The binder covers a mostly helical surface on the putative subunit E of a microsporidian vacuolar ATP synthase, where hydrophobic side chains lie among charged ones. It is a 93-residue minibinder that meets this surface with its first two helices and the loop between them.

Target sequence, possibly a single domain: MEKVPSKDIDRMMAFINHEADEKIKEMKIKAIQEYNAEKARIIKEETMKEENEFMMKQREIESKRVMTESSLENLYRQKYLQEKVKILKNIYRDVLKECLAKPLNALLIDECMKKMEDDFIVYCNNKDVEIVKNHCKDAEIREMVSAGTGGIILCSKDYKSIVDNSFTSRLETIKNMFEADINKVIFR

Starting binder: SSRRLRREQLRLARIAQELAIEALRLLLVKFLQNTPSPSSRRAVRRFARVLRQMDRAMRANDRGYKGRPSRRNIRKMRRAIRQLRRIIRALRA

In silico complex, binder last:
Amino acid sequence: MEKVPSKDIDRMMAFINHEADEKIKEMKIKAIQEYNAEKARIIKEETMKEENEFMMKQREIESKRVMTESSLENLYRQKYLQEKVKILKNIYRDVLKECLAKPLNALLIDECMKKMEDDFIVYCNNKDVEIVKNHCKDAEIREMVSAGTGGIILCSKDYKSIVDNSFTSRLETIKNMFEADINKVIFR
Amino acid sequence: SSRRLRREQLRLARIAQELAIEALRLLLVKFLQNTPSPSSRRAVRRFARVLRQMDRAMRANDRGYKGRPSRRNIRKMRRAIRQLRRIIRALRA
């Protein structure tokens, strides 16, 4: 091994110390960078976790709001339809009551008599008996089974032919003519 | 404005519905008490036509997505109202 001059040893040691100092600086810089990176990573993870929890809560609240609105809309629709059915039901009842309170129109009697070919029994309400007697002389008159039926019914004596001109039957007939149309405009 | 026309459409629809109910009541009373005649059958058909006119005008208002009110449909509703008032007047006579 060659002896190295004292000056050469000093230069080698200065070089080694410089390299060691530079390494220490690099290690310090790297440690700071790693600390900042880990800190940023933790903050990012916690921030994303909080954002996800917030979004999940918002979705849950919105879903509950939509369900509540749907339930209220269905309740309103049910009440709305019940009220409209009630209106029509009341109209039909009031109309029938009004017609029952009025004198029987003799034209309804005549219409029935034209259709009846056989001898017949007349069914009417007690209040209409006198009008019926004036139009159906000698015909047997019987009381309606239900006073709420109204109008007039003719039945042949053999019970094989019936001409029904009762208010309830007539109401059902006219209902079929326009109830679909009235429902479309009333229940909007 | 659009809101003013929409409010007018709702007002006319309510008026027409009330008149249709009154016309229905009067027509039912008359039909139950009287024999069918050519004129009474014409009255029933006329009423049904007015109801269908109301339905079409109301549907046109509903079918417009986010729909703007239409002056045409307002005129159709006003025509229906006039026809209903004529029917009611005739039935009360």

All structures and outcomes here come from computer prediction, not from an assay. Each variant adds one mutation to the template, the best design so far, and is compared with it.

## L51A

Problem: Binder L51, in helix 2, rests against target D181, I182 and V185. What happens when it shrinks to alanine?

Solution: Predicted binding is about the same, so the starting design remains the template. A51 reaches only V185, suggesting that leucine's other contacts are dispensable.

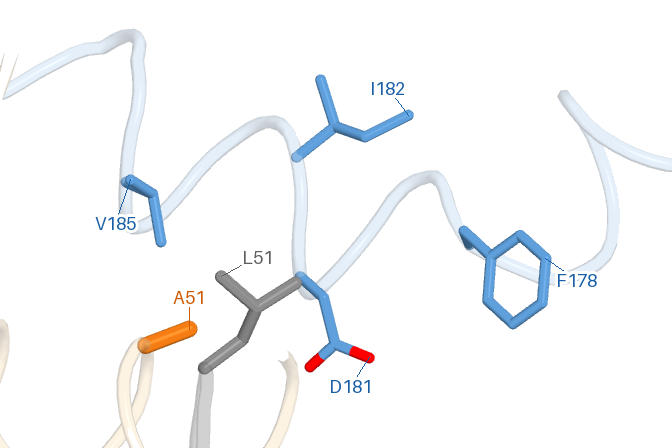
L51A beside target F178, D181, I182 and V185, with the old side chain gray, the new one orange and target residues blue. These views use one predicted model apiece and draw its polar contacts as dashes; the text counts only contacts that most of the models share.

## L28P

Problem: Binder L28, in helix 1, sits among target Y92, V95, L171, I174 and F178. What does proline do here?

Solution: The modelled interaction hardly changes, and the template keeps L28. Proline touches only V95, and the salt bridge from binder R25 to target E98 disappears. Proline also tends to disrupt helices, so the tolerance is surprising. New contacts from binder Q17 and A20 may compensate.

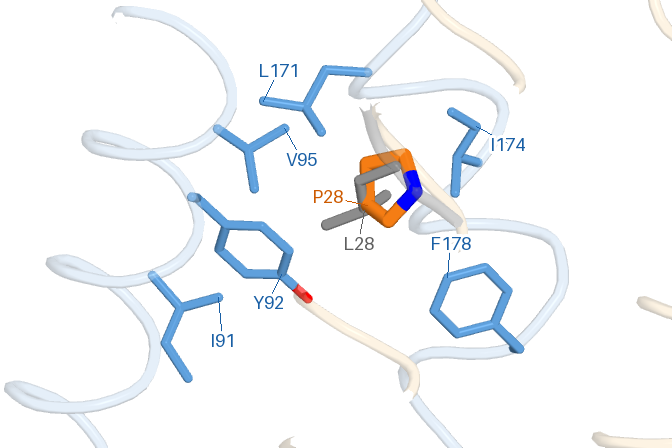
L28P with target Y92, V95, L171, I174 and F178.

## R59D

Problem: Binder R59, in helix 2, lies near another positive residue, target R188. What comes of reversing its charge?

Solution: No real change in binding is predicted, and R59 stays. The like-charge pairing is gone, but D59 scarcely reaches R188 and forms no salt bridge.

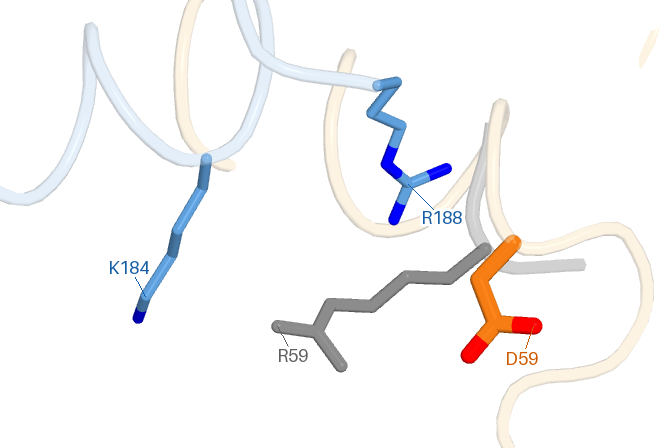
R59D near target K184 and R188.

## R52V

Problem: Binder R52, in helix 2, lies against target D181 and forms a salt bridge with it. How does valine compare?

Solution: This variant is predicted to bind worse and is dropped. Short, uncharged valine only grazes D181, so the likely cost is the lost charge pair and the contact made by arginine's long chain.

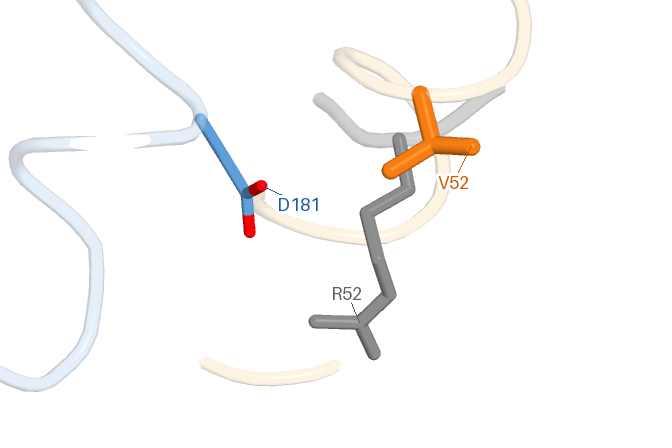
R52V opposite target D181.

## Q33Y

Problem: Near the end of helix 1, binder Q33 touches target C99 and K102 and makes a backbone hydrogen bond to N105. What is the effect of tyrosine?

Solution: The modelled interaction gets stronger, and Q33Y enters the template. Y33 gives up C99 but lies along the target loop at K102, P103 and N105. It keeps the bond to N105 and adds one to the backbone of P103. A broad ring tipped with a hydroxyl probably suits this loop by offering both packing and hydrogen bonding.

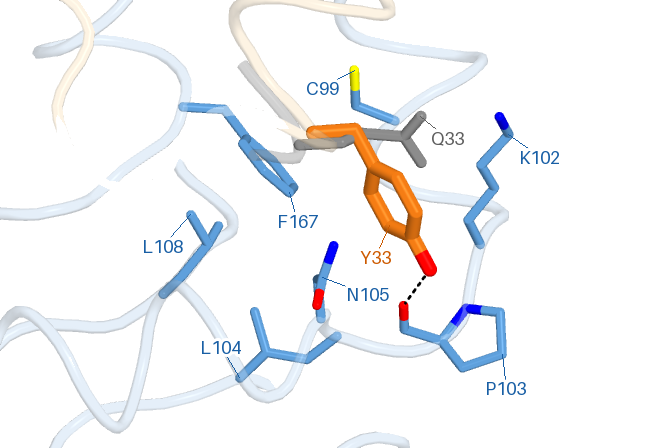
Q33Y with target C99, K102, P103 and N105.

## L28D

Problem: In the Y33 template, binder L28 contacts target Y92, V95 and I174. How does aspartate fare?

Solution: The mutation is predicted to weaken binding sharply, so leucine stays. D28 touches only V95. Proline did likewise in the earlier template without penalty, so the likelier cause is a charge placed in a hydrophobic patch, where it sheds water and finds no partner.

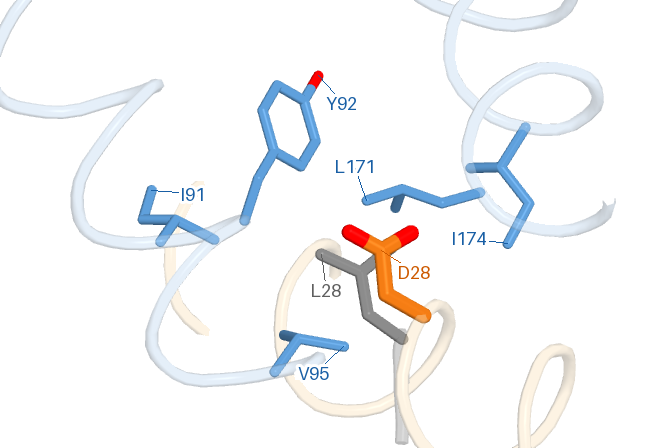
L28D among target Y92, V95 and I174.

## L51F

Problem: Binder L51 now meets target F178 and I182. What if it grows into phenylalanine?

Solution: Binding is predicted to hold steady, and the mutation is not kept. The ring retains both contacts and adds D181. Together with L51A, this suggests that size matters little here.

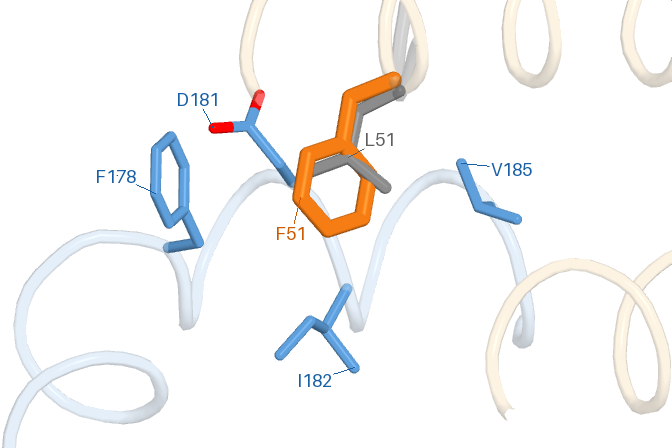
L51F beside target F178, D181 and I182.

## L28V

Problem: Binder L28 nestles against target Y92, V95 and I174. What follows from substituting valine?

Solution: The variant is expected to bind about as well as the template, which stands. V28 loses Y92 but holds V95 and I174. This fits a site that accepts smaller nonpolar residues and resists a negative charge.

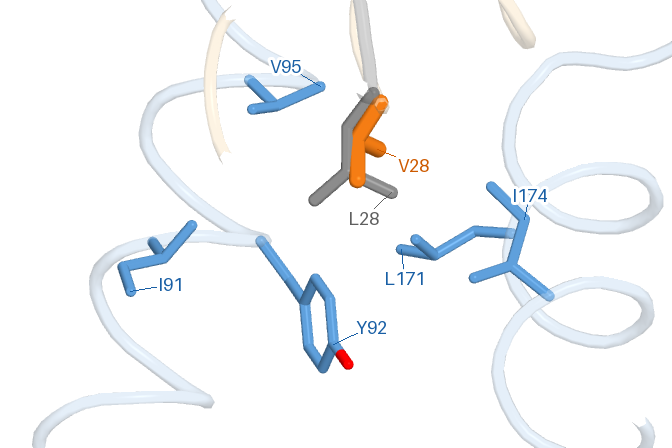
L28V with target Y92, V95 and I174.

## P38V

Problem: Binder P38, in the loop between helices 1 and 2, leans on target R170. What does valine change?

Solution: P38V is predicted to strengthen binding and joins Q33Y in the template. V38 touches T173 as well as R170, and binder P36 gains a backbone hydrogen bond to target N165, although F31 loses its bond to R170. Removing proline's rigid ring may let the loop settle more closely, with valine's branches adding contact.

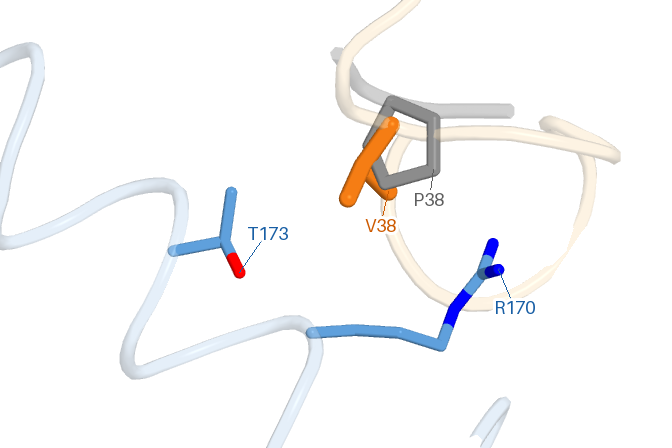
P38V next to target R170 and T173.

## A13P

Problem: Binder A13, in helix 1, makes a backbone hydrogen bond to target R188. What happens with proline?

Solution: The modelled interaction is essentially unchanged, and alanine is retained. P13 has no lasting contact with the target, and binder D62 loses its salt bridge to R188. Neither link to this terminal arginine appears essential.

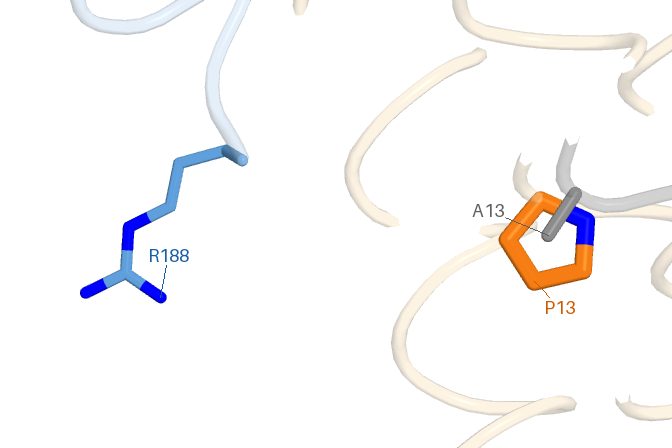
A13P near target R188.

## L32Y

Problem: Binder L32, in helix 1, contacts target C99, R170, L171 and I174, and its backbone hydrogen-bonds to R170. How does tyrosine compare?

Solution: The modelled interaction gets weaker, so the template keeps L32. Y32 preserves all those contacts and adds V95, so the contacts alone do not explain the result. The larger ring may crowd the site, or its hydroxyl may be poorly accommodated.

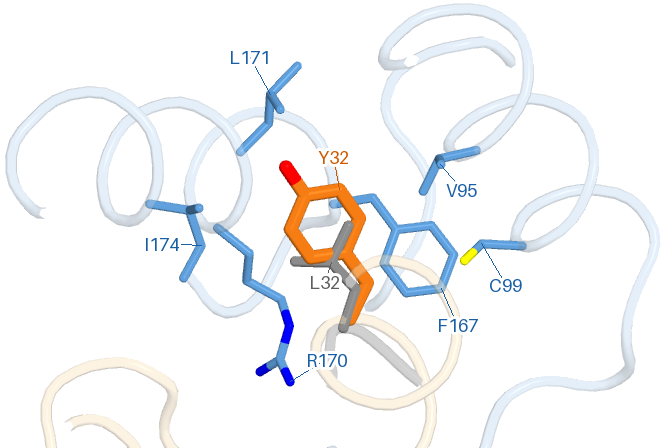
L32Y among target V95, C99, R170, L171 and I174.

## A13D

Problem: Binder A13 reaches target R188 through its backbone. What does an aspartate side chain do here?

Solution: Predicted binding stays level, as does the template. D13 forms a salt bridge with R188, while binder Q17 loses its hydrogen bond to the backbone of target I186. These may cancel, or a charge pair at the chain's end may be worth little.

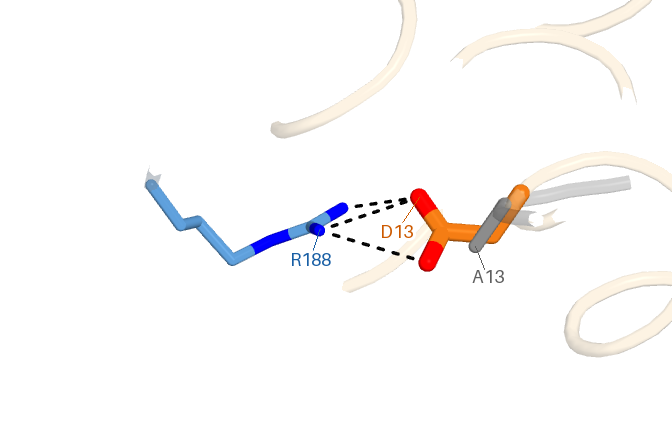
A13D facing target R188.

## D62I

Problem: Binder D62, in helix 2, touches target R188 and forms a salt bridge with it. What results from switching to isoleucine?

Solution: The mutation has little predicted effect and is set aside. I62 still touches R188, and binder D55 takes up a salt bridge with that arginine, possibly replacing the lost one.

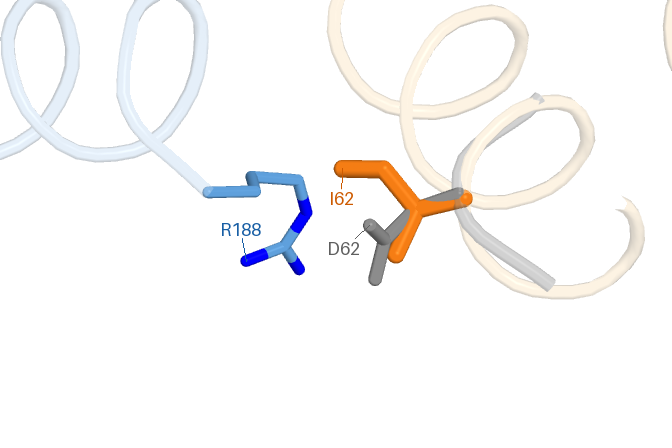
D62I beside target R188.

## S37D

Problem: Binder S37, in the loop, rests on target E111. How does aspartate behave there?

Solution: The modelled interaction is neither stronger nor weaker to any clear degree, so serine remains. D37 forms a salt bridge with target K115 but also sits against the negative E111. Attraction and repulsion plausibly offset each other.

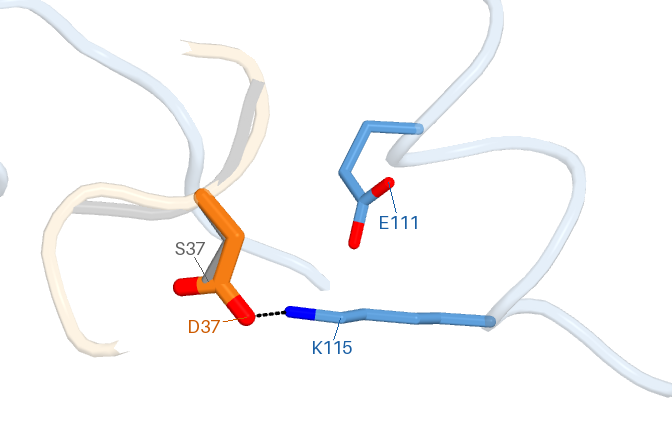
S37D with target E111 and K115.

## L24Y

Problem: Binder L24, in helix 1, meets target I91, I182 and I186. What does tyrosine do among these isoleucines?

Solution: This variant is predicted to bind much like the template and is not adopted. Y24 keeps those contacts, and it also touches and hydrogen-bonds to target Y92. Elsewhere, binder N34 loses its bond to N105 and L51 loses contact with I182, perhaps balancing the gain.

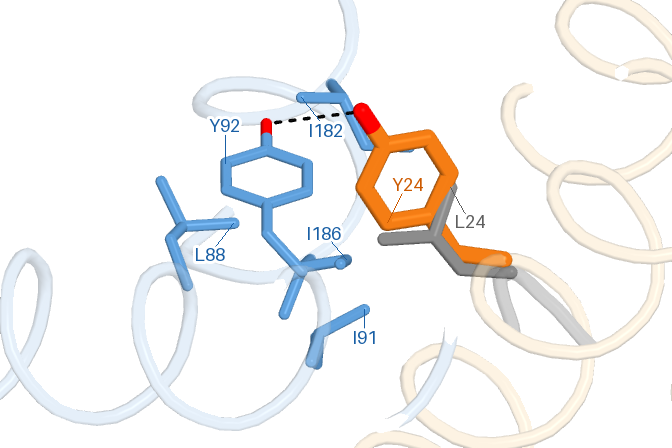
L24Y among target I91, Y92, I182 and I186.

## D62M

Problem: Binder D62 pairs with target R188 by charge and direct contact. What about flexible, uncharged methionine?

Solution: Binding is predicted to be much the same, and D62 stays. As with isoleucine, contact with R188 persists and binder D55 supplies a salt bridge, suggesting that position 62 need not be acidic.

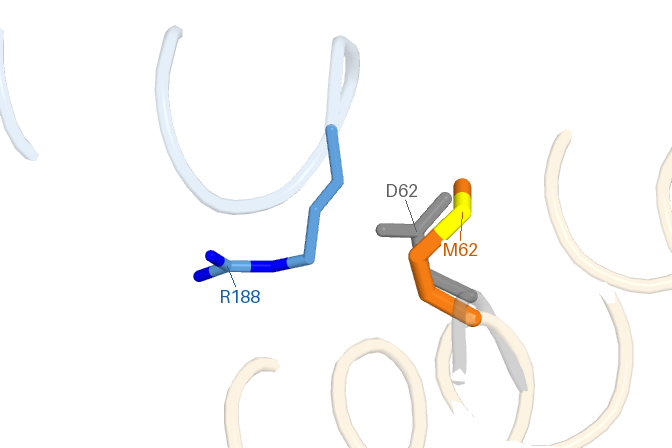
D62M next to target R188.

## The final design

The best design carries Q33Y and P38V. It is predicted to bind far better than the starting design, and its interface is modelled with confidence.

Final binder: SSRRLRREQLRLARIAQELAIEALRLLLVKFLYNTPSVSSRRAVRRFARVLRQMDRAMRANDRGYKGRPSRRNIRKMRRAIRQLRRIIRALRA

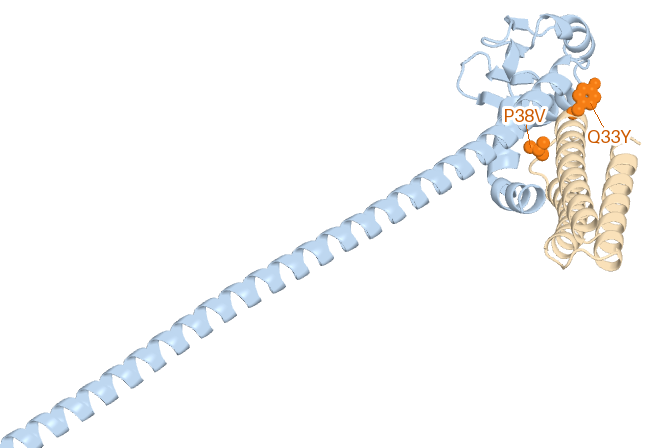
The final complex, with the target pale blue, the binder pale orange and the side chains that differ from the start as orange spheres.

## What this target wants

The predictions favor a nonpolar face on helix 1, where binder positions 21, 24, 28, 29, 31 and 32 cover a patch including target I91, V95, I174 and I186. Position 28 tolerates smaller nonpolar residues, but aspartate should be avoided. Position 32 prefers leucine to tyrosine, whereas 24 accepts either. Helix 2 adds hydrophobic contact around target F178, with position 51 tolerating small or large side chains.

The predicted gains lie at the end of helix 1 and in the following loop: tyrosine at 33 against target K102, P103 and N105, and valine at 38 against R170 and T173.

Among charged positions, the predictions favor arginine over valine at 52. It pairs with target D181 in the starting model, although that contact is not evident in the final one. Changing charges around target R188 through positions 13, 59 or 62, or adding an acid at 37 between E111 and K115, brings no clear predicted benefit.